Designing a nanobody against spinach non-specific lipid-transfer protein

A long, positively charged lysine stands out on one helix of spinach non-specific lipid-transfer protein, in a site made largely of glycine, alanine and serine. That site is the target of a 121-residue nanobody. The structures here are computer predictions, and the outcomes are calculated from their interfaces, not measured.

Target sequence: GITCGMVSSKLAPCIGYLKGGPLGGGCCGGIKALNAAAATTPDRKTACNCLKSAANAIKGINYGKAAGLPGMCGVHIPYAISPSTNCNAVH

Starting nanobody: QVQLVESGGGLVQAGGSLRLSCTASGYTGIPDFMAWYRQAPGKERELVAAIFEDGDTNYADSVKGRFTISRDNTKNTVSLQMDSLKPEDTAVYYCNAFGWDERRGKFREFWGQGTQVTVSS

The two are predicted to dock like this:
């Protein structure tokens, strides 16, 4: 299953990019690994809630970059990564 | 009660070196992300270098080859070795740590107070 510790470690390389820096070399790999690990609806809901919680904790996120990041990495995420995302609607 | 305390800043001539250090005292576990940012007068804070739990690193293009970030996970200390310093490296340097706090069940981000680095020509 998915834990927020796993979400944190897999997506940490993306944080610098989301705050206006260069894209970290491990960022896309982390996104792909997390997407593959979220195999069930409960896993996807858990990942969503972890991402929502992370978005609430971090100041200075460029949400335009956050919206584009999954596509840059060739991954489809069926919800917005934001402090206000409705994770209950995730299937 | 987590505090990030920077040290090692100061005045140095161009071409010189400084080593910055920061300890995340009171942090339970190992931060997923530790980093140095800098802010020059009139400019936005920018990422200088980051180091992850697994030891991978990322550097701003302007410092690649001159700066080296490292971490000591036993003390939750991150260091920045700054060589071949240039006047444009003059800024306040801030330590940053981020990760999942298992005990509190939430993500937490922490910033240091900053340390001044001044590079004279």
């Amino acid at each position: 299953g998915i834990t927020c510790g796993m979400v944190s470690s897999k997506l940490a390389p993306c944080i610098g990019y989301l705050k206006g820096g260069p894209l970290g070399g491990g960022c896309c790999g982390g996104i792909k690994a997390l997407n593959a690990a979220a195999a069930t609806t409960p896993d996807r809901k858990t990942a969503c809630n972890c991402l929502k919680s992370a978005a609430n904790a971090i100041k200075g996120i460029n949400y335009g970059k956050a919206a584009g990041l999954p596509g840059m990495c060739g991954v489809h995420i069926p919800y917005a990564i934001s402090p206000s995302t409705n994770c209950n609607a995730v299937h | 009660q987590v505090q990030l305390v920077e040290s090692g800043g100061g005045l140095v001539q161009a071409g010189g070196s400084l080593r910055l250090s920061c300890t995340a005292s009171g942090y339970t576990g190992i931060p997923d992300f530790m980093a140095w940012y800098r802010q020059a007068p009139g400019k936005e804070r920018e990422l200088v270098a980051a180091i992850f739990e697994d030891g991978d690193t990322n550097y701003a293009d302007s410092v690649k080859g001159r700066f080296t970030i490292s971490r000591d996970n036993t003390k939750n200390t991150v260091s920045l070795q700054m060589d071949s310093l240039k006047p444009e490296d003059t800024a306040v340097y801030y330590c940053n740590a981020f990760g999942w706090d298992e005990r509190r069940g939430k993500f937490r981000e922490f910033w240091g107070q900053g340390t001044q680095v001044t590079v004279s020509s």

Numbering runs sequentially along each chain, without an antibody scheme. Each step makes one replacement in the parent, the best nanobody so far. CDR1, CDR2 and CDR3 are its binding loops.

1. Suppose Asn58Asp were present in CDR2. Would the nanobody be predicted to bind more poorly? No, better. Asn58 rests against Gly24 in a target loop. Aspartate keeps that contact and adds a hydrogen bond to the backbone of Gly25, probably because its carboxylate is a good acceptor for a backbone NH. This variant becomes the parent.

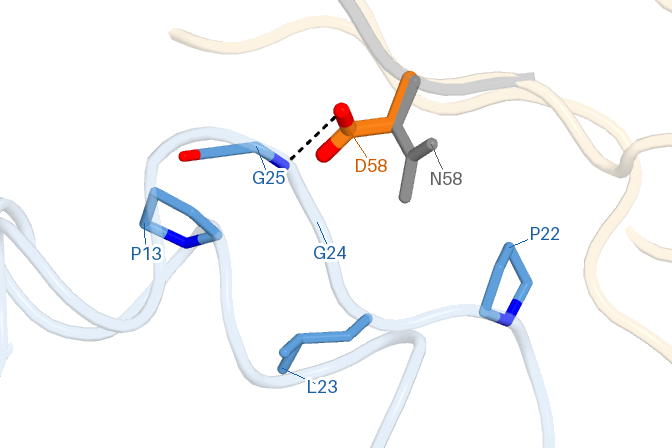
Asn58Asp beside target Gly24 and Gly25, with the old side chain gray, the new one orange and target residues blue. Only one of the repeated predictions is pictured each time, with dashes for its possible hydrogen bonds; the discussion ignores those that don't recur across predictions.

2. Would Asp58Ile make a stronger or a weaker candidate for binding? Much weaker, the prediction suggests. The parent's hold on target Gly24 and Gly25 gives way to a complex that cannot be modelled reliably. Isoleucine's side chain cannot hydrogen-bond, which may be part of the reason.

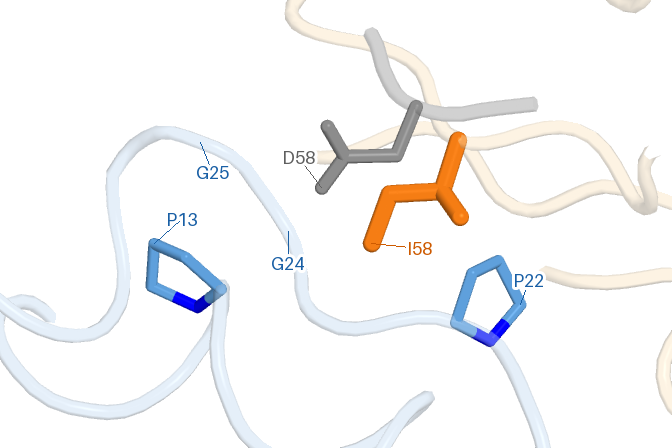
Asp58Ile near target Pro22, Gly24 and Gly25.

3. Can the Asp58Phe variant out-bind the parent in the model? No, it falls far short. Again no dependable binding arrangement emerges. A bulky, nonpolar ring seems a poor substitute for a small acceptor beside the target's Gly25 backbone.

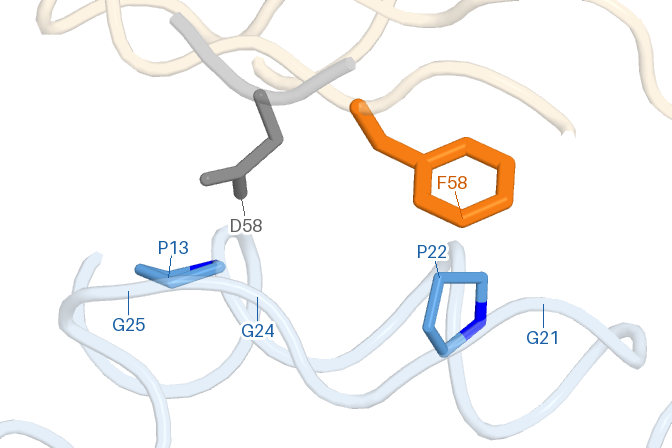
Asp58Phe near target Pro22, Gly24 and Gly25.

4. Suppose CDR3 carried Phe107Leu. Would predicted binding suffer? Yes, severely. Phe107 lies across target helices, touching Cys4, Ser8, Cys50, Ser53 and Ala54. With leucine the nanobody's placement becomes uncertain, suggesting that this patch needs a broad ring as well as hydrophobicity.

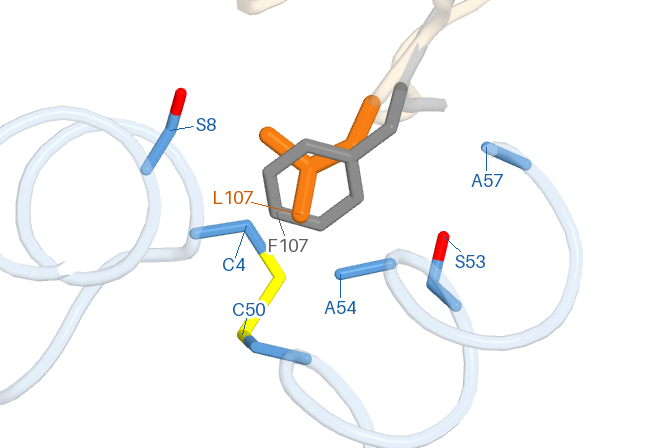
Phe107Leu among target Cys4, Ser8, Cys50, Ser53 and Ala54.

5. Is Asp32Glu, in CDR1, expected to strengthen or weaken binding? To strengthen it greatly. Aspartate touches and hydrogen-bonds to target Ser8. Glutamate does both and also reaches Ser9, while the nanobody's Glu53 gains a hydrogen bond to Ser9. The extra methylene probably lets the same acidic group fit these helical serines better. Glu32 is carried forward.

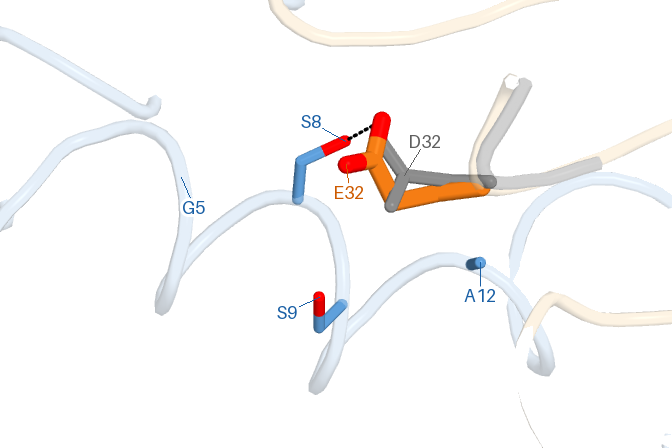
Asp32Glu beside target Ser8 and Ser9.

6. Can Phe33Ile, also in CDR1, beat the parent's predicted binding? No, it trails far behind. Phe33 covers target Ala12 and Ile15, whereas the isoleucine variant finds no convincing position on the target. A shorter, branched side chain may leave this nonpolar surface poorly covered.

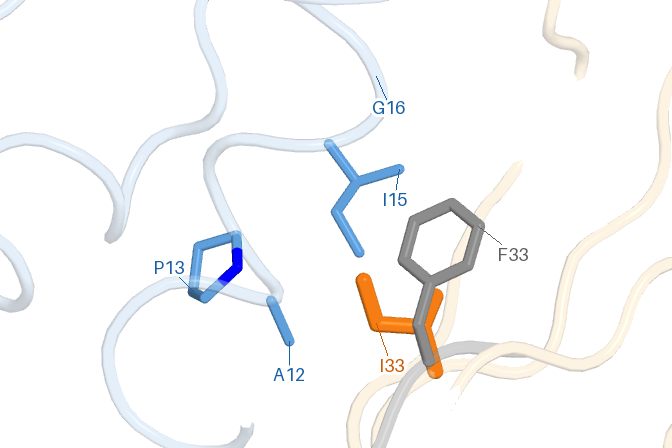
Phe33Ile, overlaid on the parent's pose, near target Ala12 and Ile15.

7. Suppose Trp100Met were present in CDR3. Would the modelled binder be poorer? Yes, much poorer. Tryptophan lies against target Cys4 and Gly5, but methionine only grazes Cys4, and the nanobody's Phe107 loses contact with Cys50. Glycine leaves the helix surface exposed, which probably suits a wide, flat ring.

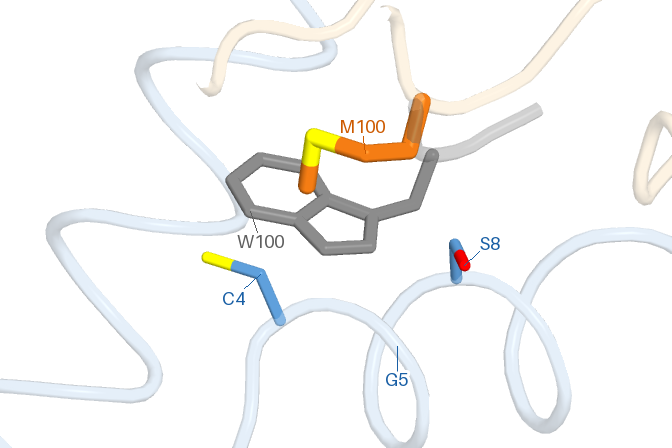
Trp100Met beside target Cys4 and Gly5.

8. Would Asp58Glu give stronger or weaker predicted binding? Far weaker. Glutamate still touches target Gly24 and hydrogen-bonds to the Gly25 backbone, so the contacts do not explain the drop. The longer chain may pay a price in strain or lost flexibility to make the same bond.

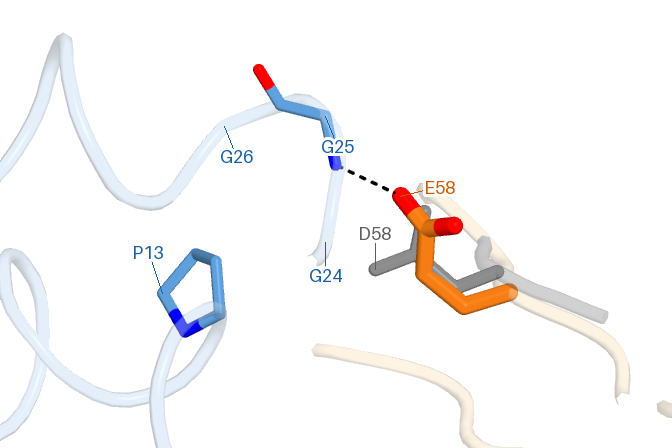
Asp58Glu beside target Gly24 and Gly25.

9. Can the Trp100Ile variant out-bind the parent computationally? No, it falls well short. In place of a complex with tryptophan over target Cys4 and Gly5, there is no trustworthy docking. Like methionine, isoleucine is hydrophobic but lacks the flat face this spot seems to need.

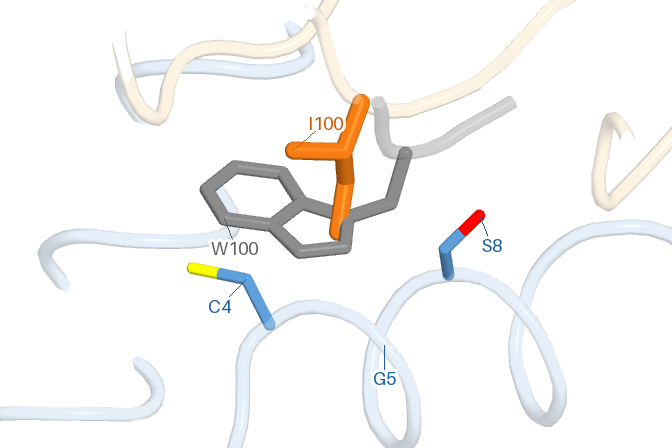
Trp100Ile near target Cys4 and Gly5.

10. Suppose CDR2 carried Phe52Tyr. Would the expected binding be poorer? No, better. Both rings sit against target Ala12 and Pro13, and aromatic faces generally pair well with proline. The added hydroxyl shows no new bond, so the gain has no evident explanation in the contacts. Tyr52 joins the parent.

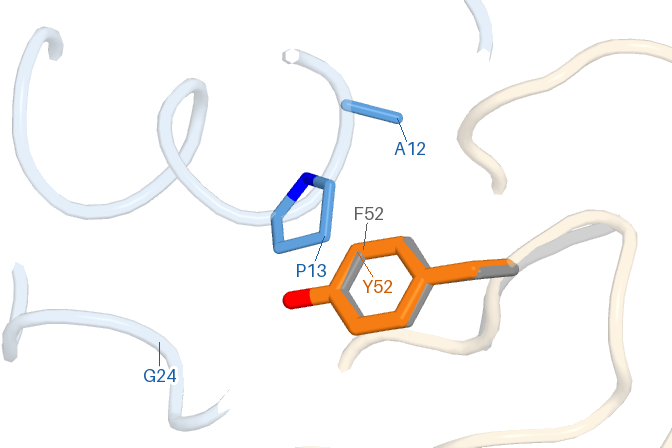
Phe52Tyr against target Ala12 and Pro13.

11. Would Asp58Tyr be a stronger or a weaker candidate? Much weaker, by prediction. Tyrosine merely brushes target Pro22 and Gly24, and the bond to Gly25 is gone. Elsewhere, the nanobody's Asn96 loses its hydrogen bond to Lys19, and its Phe98 loses contact with Ala54. The large ring may shift the whole interface.

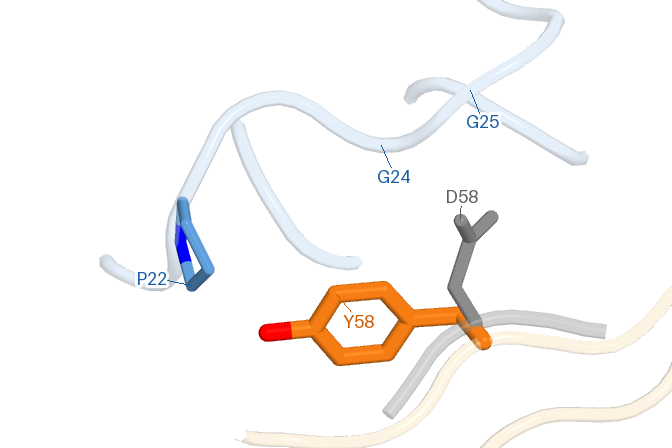
Asp58Tyr near target Pro22, Gly24 and Gly25.

12. Can Phe107Val improve on the parent's modelled binding? No, it is far worse. Valine keeps target Ser53 and Ala54, reaches Ala57 and Ile58, and hydrogen-bonds to Ser53 through its backbone, but gives up Cys4, Ser8 and Cys50. Although the nanobody's Phe98 gains Ala12, its Glu32 and Asn96 lose their bonds to Ser8 and Lys19, and its Phe33 leaves Ile15. As with leucine, a smaller side chain seems unable to bridge the helices.

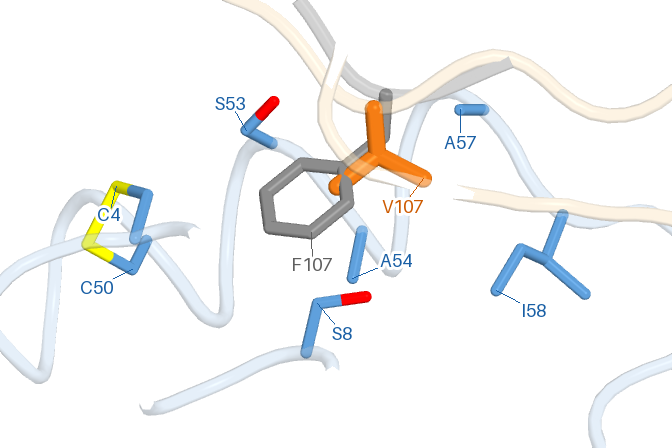
Phe107Val among target Cys4, Ser8, Cys50, Ser53, Ala54, Ala57 and Ile58.

13. Suppose Tyr59Phe were present in CDR2. Would predicted binding decline? No, it stays about the same. Either ring only skims target Pro22, so the hydroxyl seems to matter little. A new hydrogen bond from the nanobody's Tyr37 to target Lys19 brings no clear benefit, and the parent keeps Tyr59.

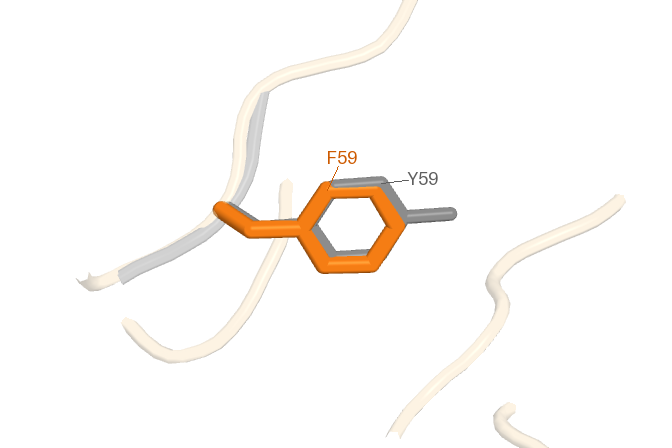
Tyr59Phe, with no target residue close enough to be drawn.

14. Is Phe98Leu, in CDR3, predicted to bind more strongly or more weakly? More weakly. Phenylalanine touches target Ile15, Ala54 and Ile58. Leucine keeps the isoleucines but misses Ala54, and the nanobody's Asn96 loses its bond to Lys19. Leucine probably underfills this hydrophobic space.

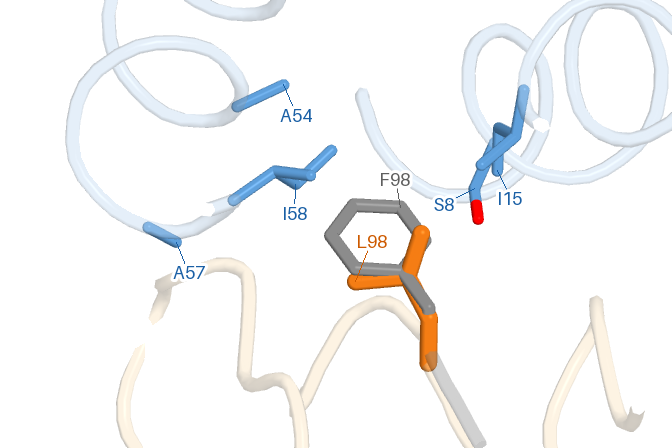
Phe98Leu among target Ile15, Ala54 and Ile58.

15. Can the Phe98Trp variant out-bind the parent in the calculation? No, it falls far short. Tryptophan keeps phenylalanine's partners and adds target Ser8, Leu11 and Ala12, while the backbone of the nanobody's Trp100 gains a hydrogen bond to Ser8. These gains leave the result unexplained, though the larger ring may crowd a space that fits phenylalanine.

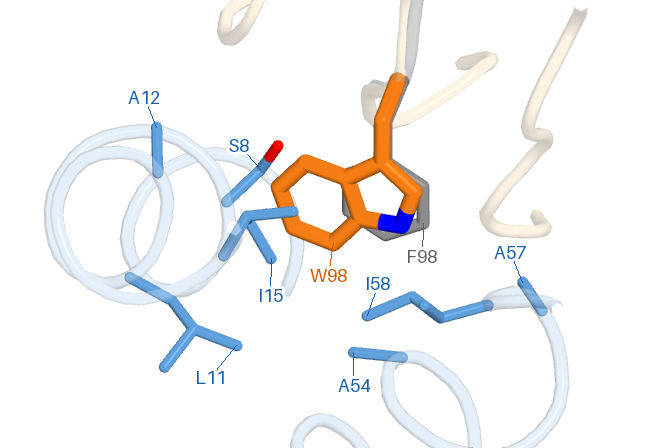
Phe98Trp among target Ser8, Leu11, Ala12, Ile15, Ala54 and Ile58.

16. Suppose Trp100Gln were present. Would the nanobody be expected to bind more poorly? Yes, by a wide margin. Glutamine hardly reaches target Cys4 and Gly5, where tryptophan packs. The nanobody's Asn96 also loses its bond to Lys19, and its Phe107 leaves Cys50. As with methionine, removing the ring seems to loosen neighboring contacts.

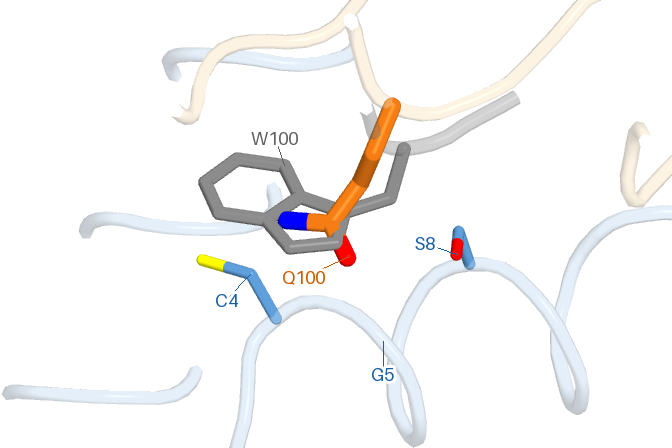
Trp100Gln near target Cys4 and Gly5.

17. Would Glu32Arg make a stronger or a weaker candidate? Far weaker, in the model. Arginine still touches target Ser8 and Ser9, but its hydrogen bond goes to Ser9 instead of Ser8. A long, positive donor appears to suit this spot less well than an acidic acceptor.

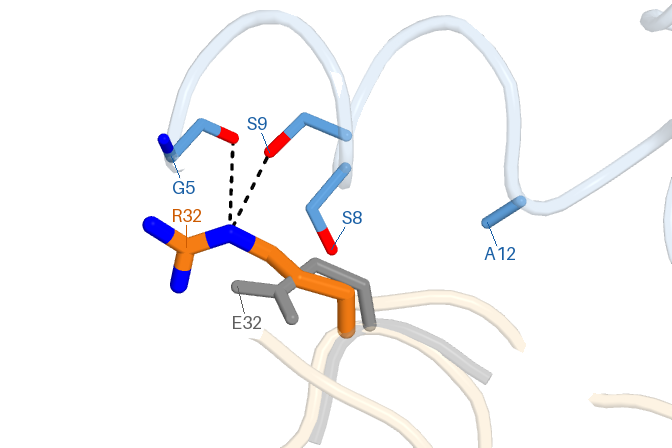
Glu32Arg beside target Ser8 and Ser9.

18. Can Glu109Trp, in CDR3, surpass the parent's predicted binding? No, it lags far behind. Glutamate forms a salt bridge with target Lys19 and a hydrogen bond to the backbone of Lys59. The tryptophan variant yields no credible complex, plausibly because a bulky, neutral ring cannot replace that charge pairing.

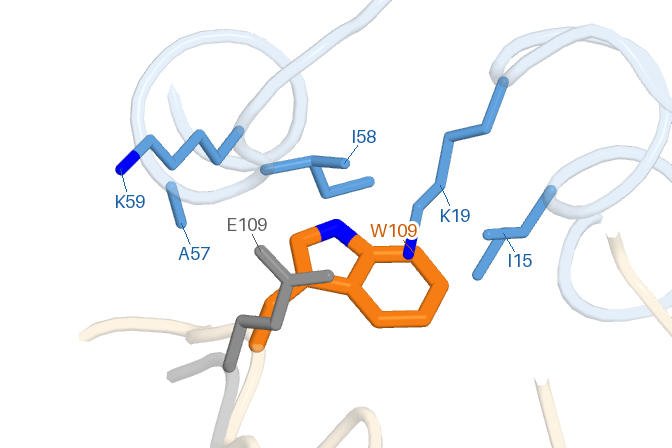
Glu109Trp, overlaid on the parent's pose, near target Lys19 and Lys59.

The best design overall carries Asp32Glu, Phe52Tyr and Asn58Asp. It is predicted to bind far better than the starting nanobody, and its interface is modelled with confidence.

Final sequence: QVQLVESGGGLVQAGGSLRLSCTASGYTGIPEFMAWYRQAPGKERELVAAIYEDGDTDYADSVKGRFTISRDNTKNTVSLQMDSLKPEDTAVYYCNAFGWDERRGKFREFWGQGTQVTVSS

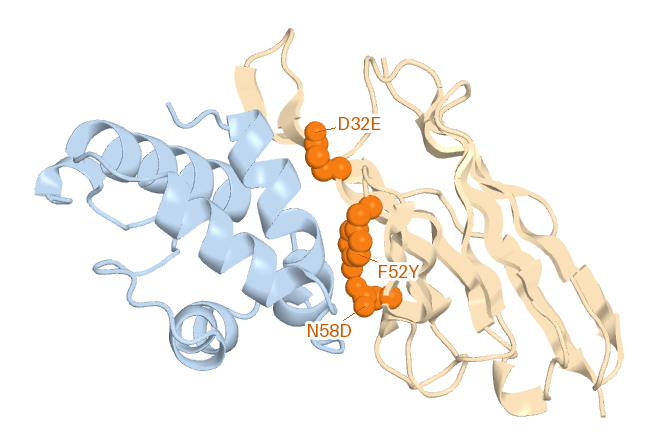
The final complex, with the target pale blue, the nanobody pale orange and side chains that differ from the start as orange spheres.

For this target, the predictions favor aromatic rings over the helices. On the nanobody, these are Phe33 on target Ala12 and Ile15, Tyr52 on Ala12 and Pro13, Trp100 on Cys4 and Gly5, and Phe107 spanning Cys4, Ser8, Cys50, Ser53 and Ala54. Against target Ile15, Ala54 and Ile58, the nanobody's Phe98 is preferred to both a smaller and a larger side chain.

Around the rings, the predictions favor acidic side chains of the appropriate length: Glu32 at the target's Ser8 and Ser9, the shorter Asp58 at its Gly25 backbone, and Glu109 at its Lys19. The nanobody's Glu53 and Asn96 add hydrogen bonds to target Ser9 and Lys19, respectively, while its position 59 accepts either ring tried. The models argue against trading the interface rings for non-aromatic side chains, putting anything long or hydrophobic at nanobody position 58, reversing the charge at 32, or swapping the acid at 109 for a bulky ring.